Binding a mixed polar and hydrophobic surface on CopC

The site considered here, on the Pseudomonas periplasmic copper-binding protein CopC, intermingles aromatic and aliphatic side chains with charged groups and exposed backbone. A binder must cover the oily patches without stranding the polar groups between them. All structures and binding outcomes below come from computation, and none has been measured.

The target sequence is: MKLSTALCFVFASTVSSLTWAHAHLQAPSPAEGSTVAAPAELRLTFTEGVEPAFSEVTLTDSTGNSTKAQVHRADNDTAVLVATPAAPLHAGSWTVHWKVVSVDTHRSEGQYTFNVK

The starting design, a helical minibinder of 81 residues, is: SEEHRMKEAKKAEKAFLKLLKKLVKSGKVPSLEDLKALLQALLAFGDALEKNPEADKEMFKARKKLDDDFMKLVKEWEKAQ

Co-folded model of the target and the binder:
Amino acid sequence: MKLSTALCFVFASTVSSLTWAHAHLQAPSPAEGSTVAAPAELRLTFTEGVEPAFSEVTLTDSTGNSTKAQVHRADNDTAVLVATPAAPLHAGSWTVHWKVVSVDTHRSEGQYTFNVK
Amino acid sequence: SEEHRMKEAKKAEKAFLKLLKKLVKSGKVPSLEDLKALLQALLAFGDALEKNPEADKEMFKARKKLDDDFMKLVKEWEKAQ
């Protein structure tokens, strides 16, 4: 088969073989366990695309006070959820709770921590 | 039990289809509230299938079809924003 025809067939085959999977947090920014100046936004990179309209990010401080962040999709990557805190993050330990719905409509959740200096 | 879990899956599928039919009949762009109700049923369907070791290929295909229908409505809602 010519390369272009084989490439199209292989892409169709690999797409059709993708399994039903849940989005998992691949990398947060600020990184888990890091200590940073108060970020204006958090960026959560998932293993697959997520739907911001059905997803939540909640920030909990060391005293247990929780607030929801506003969430939206990064301009050029459906797998990156951008979370904007409702107010500037004070110094201390912060727990980020995420609940997301993937683009193939499966839910997953998790949490991680980082520190603000 | 398997029979109980399959019954749950079919109940969730039926709930989704009932809501979908009502929304399509209305002729209006779905609200975010409508989409959240559909999503809840779709997630319940998926959860029931994942918990049932006897769930067959046709049930997963049915779930995929409902997923596609749901995403079409999400796109219509997004356009209206």

Binder helices 2 and 3 meet target A53, F54 and the stretch from V101 to R107, with further contacts at target W20, H22 and E51. Each round mutates the binder and is compared with the parent sequence, the best design up to that point.

In round 1, the Q40H/E78P variant is predicted to be a weaker binder than the parent sequence. Binder Q40 only grazes target R107, and E78 lies near the like-charged target E51. Proline removes that repulsion but may distort helix 3. The variant has no reliable pose against which to test this.

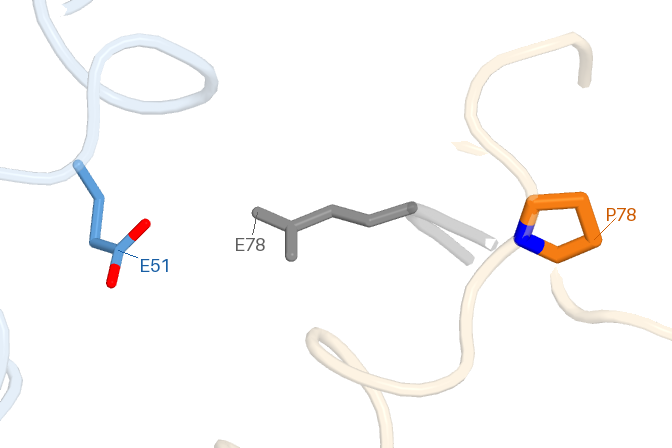
E78P on the parent pose near target E51, with the old side chain gray, the new one orange and target residues blue. The close-ups each come from a single predicted structure, whose polar contacts are dashed; the discussion ignores those that don't recur across predictions.

If L39A and L43N are introduced in round 2, the target is expected to find a much looser partner. Binder L39 rests on target F54 and V101, and L43 on target H106 and R107. Shrinking one and making the other polar probably strips helix 2 of hydrophobic cover, and no dependable complex emerges.

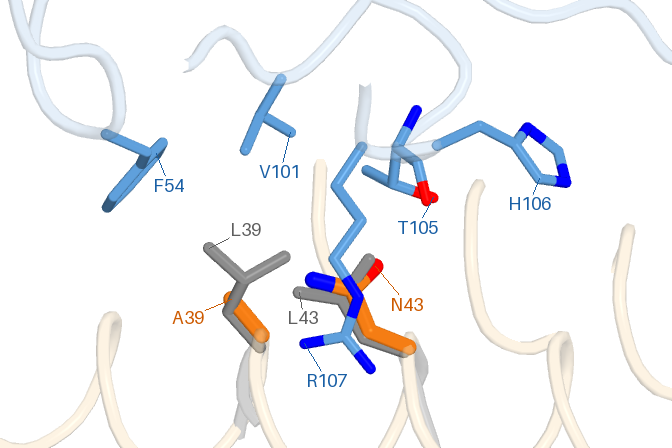
L39A and L43N on the parent pose, with target F54, V101 and T105 to R107.

For round 3, our model suggests that L39I with R63Y greatly hinders recognition, leaving the pose uncertain. Binder R63 hydrogen-bonds to target T105, including its backbone, a role tyrosine is poorly shaped to inherit. Isoleucine's branching may also fit less well against target F54 and V101.

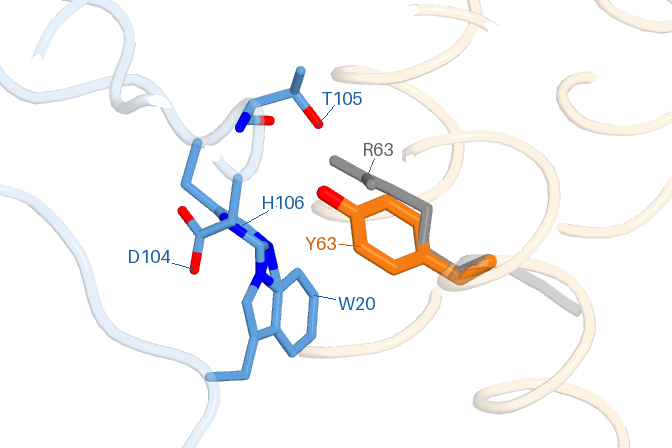
R63Y on the parent pose, with target W20 and D104 to H106.

In round 4, D47P with W77Y likely disfavors complex formation severely. Binder D47 forms a salt bridge with target R107, and W77 lies against target A53. No trustworthy pose results, but proline both removes the charge and may kink helix 2, while tyrosine offers a smaller ring.

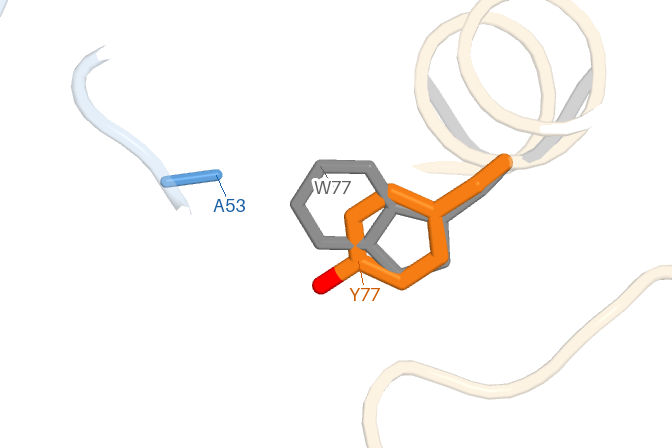
W77Y on the parent pose beside target A53.

The predicted affinity conferred by E50K and F60W in round 5 trails that of the parent sequence. Binder E50 hydrogen-bonds to target H22, and F60 touches target W20. Lysine cannot accept a hydrogen bond and tryptophan may crowd the site, though the uncertain pose confirms neither idea.

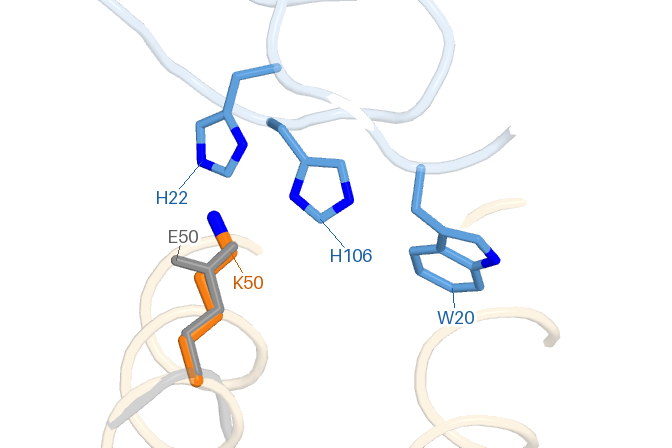
E50K with target W20, H22 and H106.

In round 6, the K36E/D67N variant is predicted to be a much stronger binder, and it becomes the parent sequence. Binder D67 already touches target D104 and hydrogen-bonds to T105. Asparagine keeps both interactions and adds a hydrogen bond to the target V103 backbone, plausibly because its amide can donate where a carboxylate cannot. It also removes a negative charge beside target D104. Binder R63 now reaches the target D104 backbone, and binder M71 meets target V103. E36 retains little of lysine's contact with target F54, and the salt bridge from binder D47 disappears. The contacts point toward N67, although the two mutations are not tested separately.

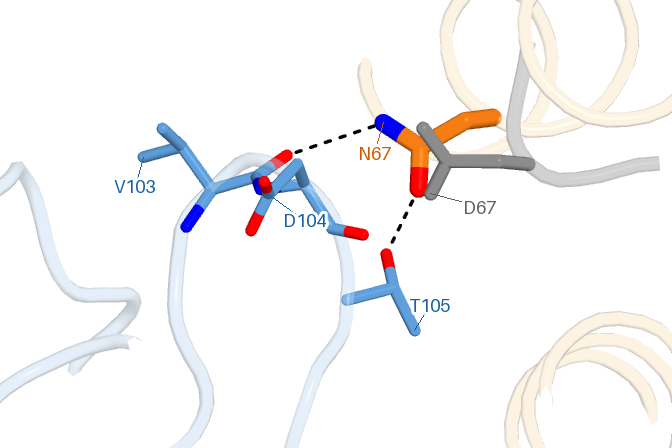
D67N with target V103, D104 and T105.

If L42Q and W77I are added in round 7, the target is expected to find a looser partner. Glutamine still touches target T105, as leucine does, but isoleucine loses tryptophan's contact with target A53, and binder L35 leaves target F54. Thinner hydrophobic cover may explain the decline.

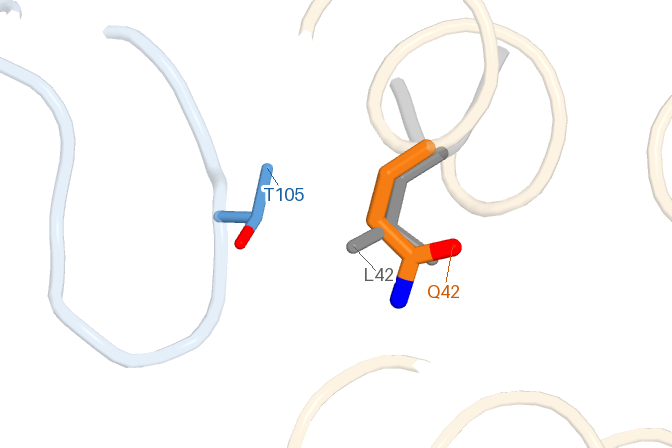
L42Q beside target T105, with the parent overlaid on the new pose.

In round 8, our model suggests that L42V with E50Q greatly hinders recognition. Valine remains against target T105. Binder E50, which in this parent hydrogen-bonds to target H106, gives way to a glutamine resting on target W20. The lost bond may matter, but other contacts are gained, so the size of the decline is not well explained.

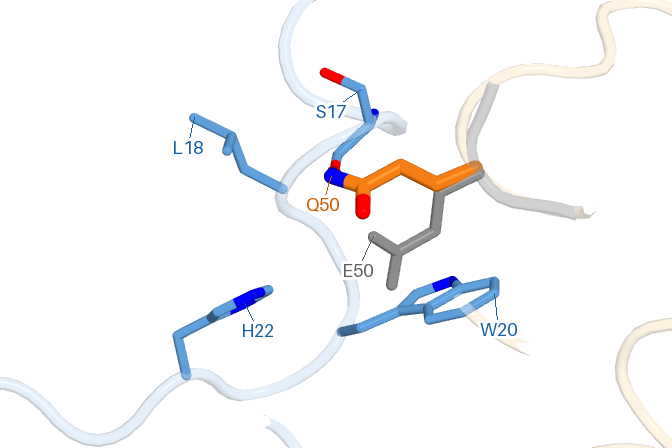
E50Q with target S17, L18, W20 and H22, with the parent overlaid on the new pose.

In round 9, E50A with N67V likely disfavors complex formation strongly. Alanine makes no lasting target contact, forfeiting the bond to H106. Valine stays against target D104 and T105 but lacks asparagine's hydrogen bonds to V103 and T105, so filling the space appears insufficient.

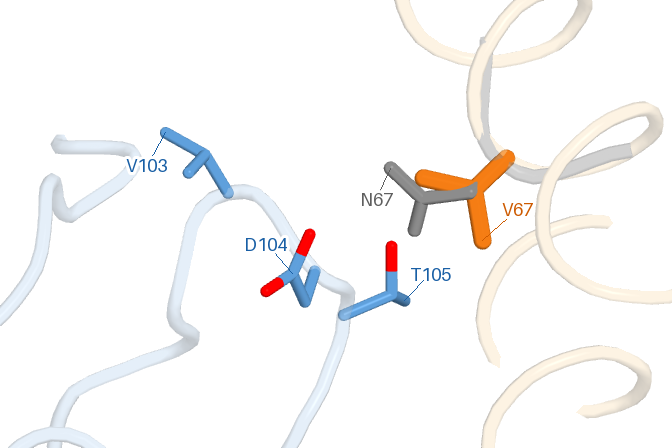
N67V with target V103 to T105, with the parent overlaid on the new pose.

The computed affinity conferred by L43S and R63T in round 10 falls far below that of the parent sequence, with no reliable pose. Binder L43 covers target T105 and R107, while R63 bonds to the target backbone at D104 and T105. Both replacements are probably too short for these roles.

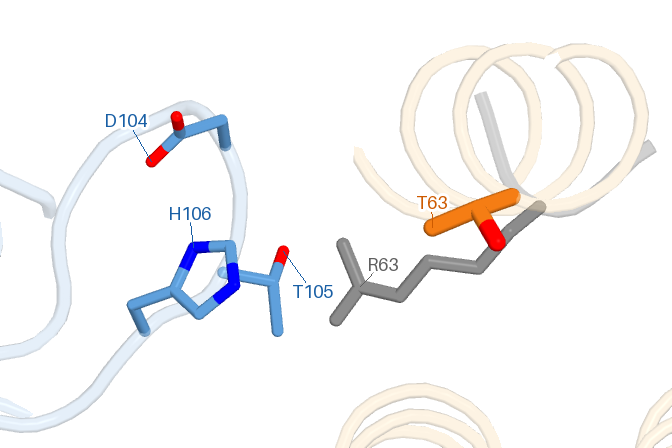
R63T on the parent pose, with target D104 to H106.

In round 11, the R63F/E78S variant is predicted to be a much weaker binder, and its placement is unresolved. Phenylalanine cannot supply arginine's hydrogen bonds to the target backbone. Serine removes a charge near target E51, but also gives up the salt bridge that binder E78 makes with target R73 in this parent.

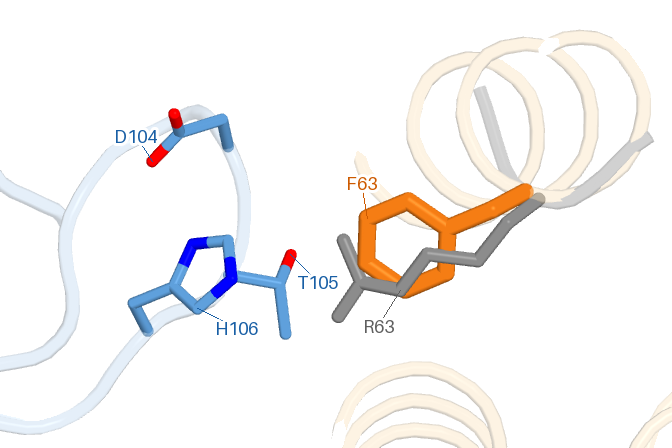
R63F on the parent pose, with target D104 to H106.

If R5Y and L39M are introduced in round 12, the target is expected to find a tighter partner, and both are carried forward. Binder position 5, on helix 1, makes no lasting target contact with either side chain. L39 touches only target F54 in this parent, whereas methionine reaches V101 too. Binder L32 also meets target F54, and L43 regains target H106. A long, flexible side chain may suit this space better than alanine, isoleucine or leucine, though an indirect effect of Y5 remains possible.

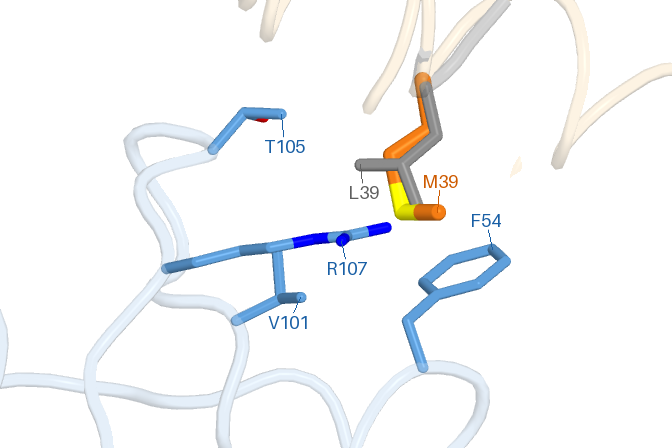
L39M with target F54, V101, T105 and R107, with the parent overlaid on the new pose.

In round 13, our model suggests that L32A with K61E greatly hinders recognition. Alanine loses leucine's contact with target F54, and binder E36 loses its own. Position 61 has no persistent target contact before or after, so uncovering F54 is the more apparent explanation, although the charge reversal could affect the binder itself.

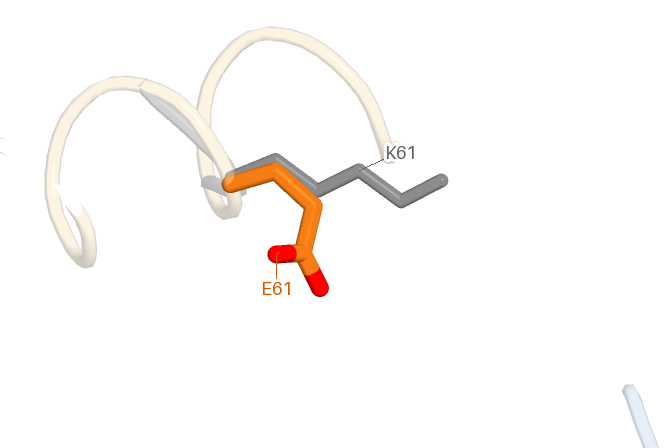
K61E, with the parent overlaid on the new pose and no target residue close enough to draw.

In round 14, L32F with F60I likely favors complex formation, and the variant becomes the parent sequence. Phenylalanine at binder position 32 keeps leucine's contact with target F54 and extends to A53, while I60 preserves the contact with target W20. The broader ring may cover the patch more fully. Binder E36 leaves target F54 here too, suggesting that this contact is dispensable.

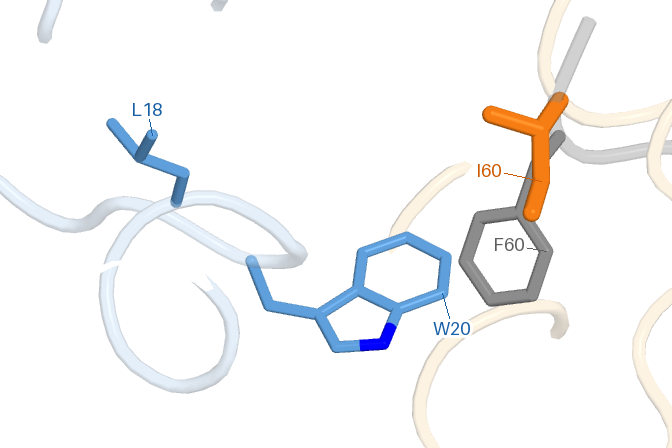
F60I with target L18 and W20.

The predicted affinity conferred by L42Q and N67S in round 15 trails that of the parent sequence by a wide margin. Q42 still touches target T105, and serine keeps asparagine's hydrogen bonds while adding one to the target D104 backbone. However, binder L35 and V74 leave target F54, M39 leaves target V101, and binder D68 approaches the like-charged target D104. The shorter serine may secure its bonds at the expense of packing elsewhere.

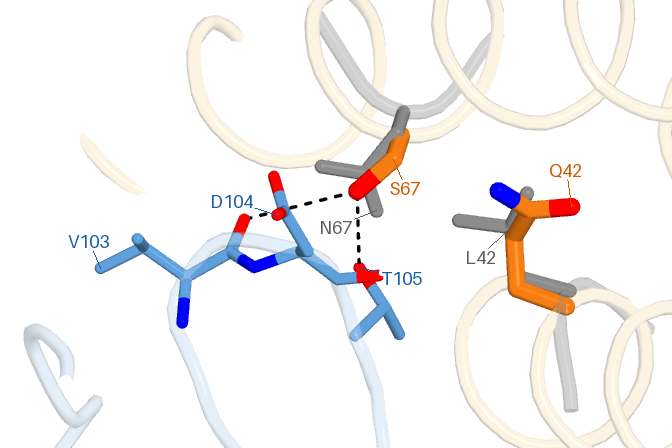
N67S and L42Q with target V103, D104 and T105.

In round 16, the F32H/N67S variant is predicted to be a weaker binder than the parent sequence. Histidine stays against target F54 but exchanges packing on A53 for a hydrogen bond to its backbone. Serine bonds to target T105 and the D104 backbone, losing asparagine's bond to V103. These new polar contacts apparently fail to repay what is lost.

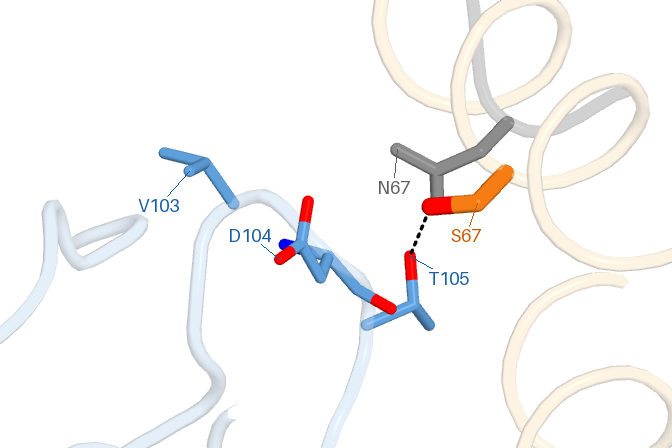
N67S with target V103, D104 and T105.

If E50A and R63V are introduced in round 17, the target is expected to find a much looser partner, and no dependable pose emerges. In this parent, binder E50 touches target W20 and hydrogen-bonds to H22, while R63 bonds to the target D104 and T105 backbone. Neither small hydrophobic side chain can replace those bonds.

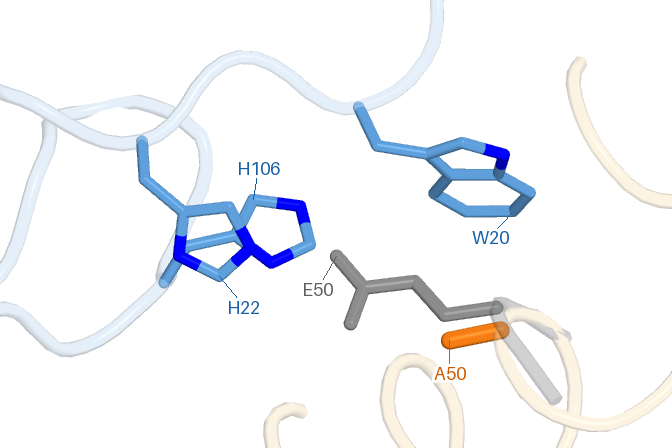
E50A on the parent pose, with target W20, H22 and H106.

The best design is therefore that of round 14, carrying R5Y, L32F, K36E, L39M, F60I and D67N. Its interface is modelled with confidence, and it is predicted to bind far better than the starting design.

Its sequence is: SEEHYMKEAKKAEKAFLKLLKKLVKSGKVPSFEDLEALMQALLAFGDALEKNPEADKEMIKARKKLNDDFMKLVKEWEKAQ

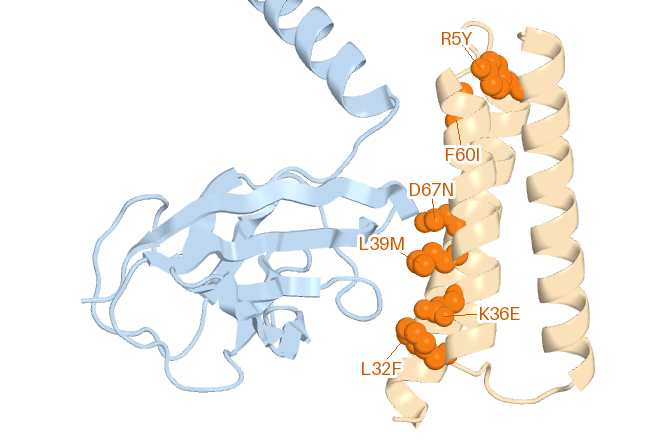
The final complex, with the target pale blue, the binder pale orange and side chains changed from the start as orange spheres.

Because every round pairs mutations, preferences at single positions remain inferences. The predictions favor broad hydrophobic cover of target A53, F54 and V101, supplied by binder F32, L35, M39, F70, V74 and W77. They also favor leucines at binder positions 42 and 43, against target T105 to R107, and a hydrophobic side chain such as I60 against target W20. The target's V103 to T105 backbone appears to want well-placed hydrogen-bond donors, namely a long arginine at binder position 63 and a neutral asparagine at 67, with glutamate at 50 serving a nearby target histidine. The predictions argue against replacing R63, E50 or N67, making the hydrophobic contacts smaller or more polar, placing an acidic group beside target D104, and putting proline in the interface helices.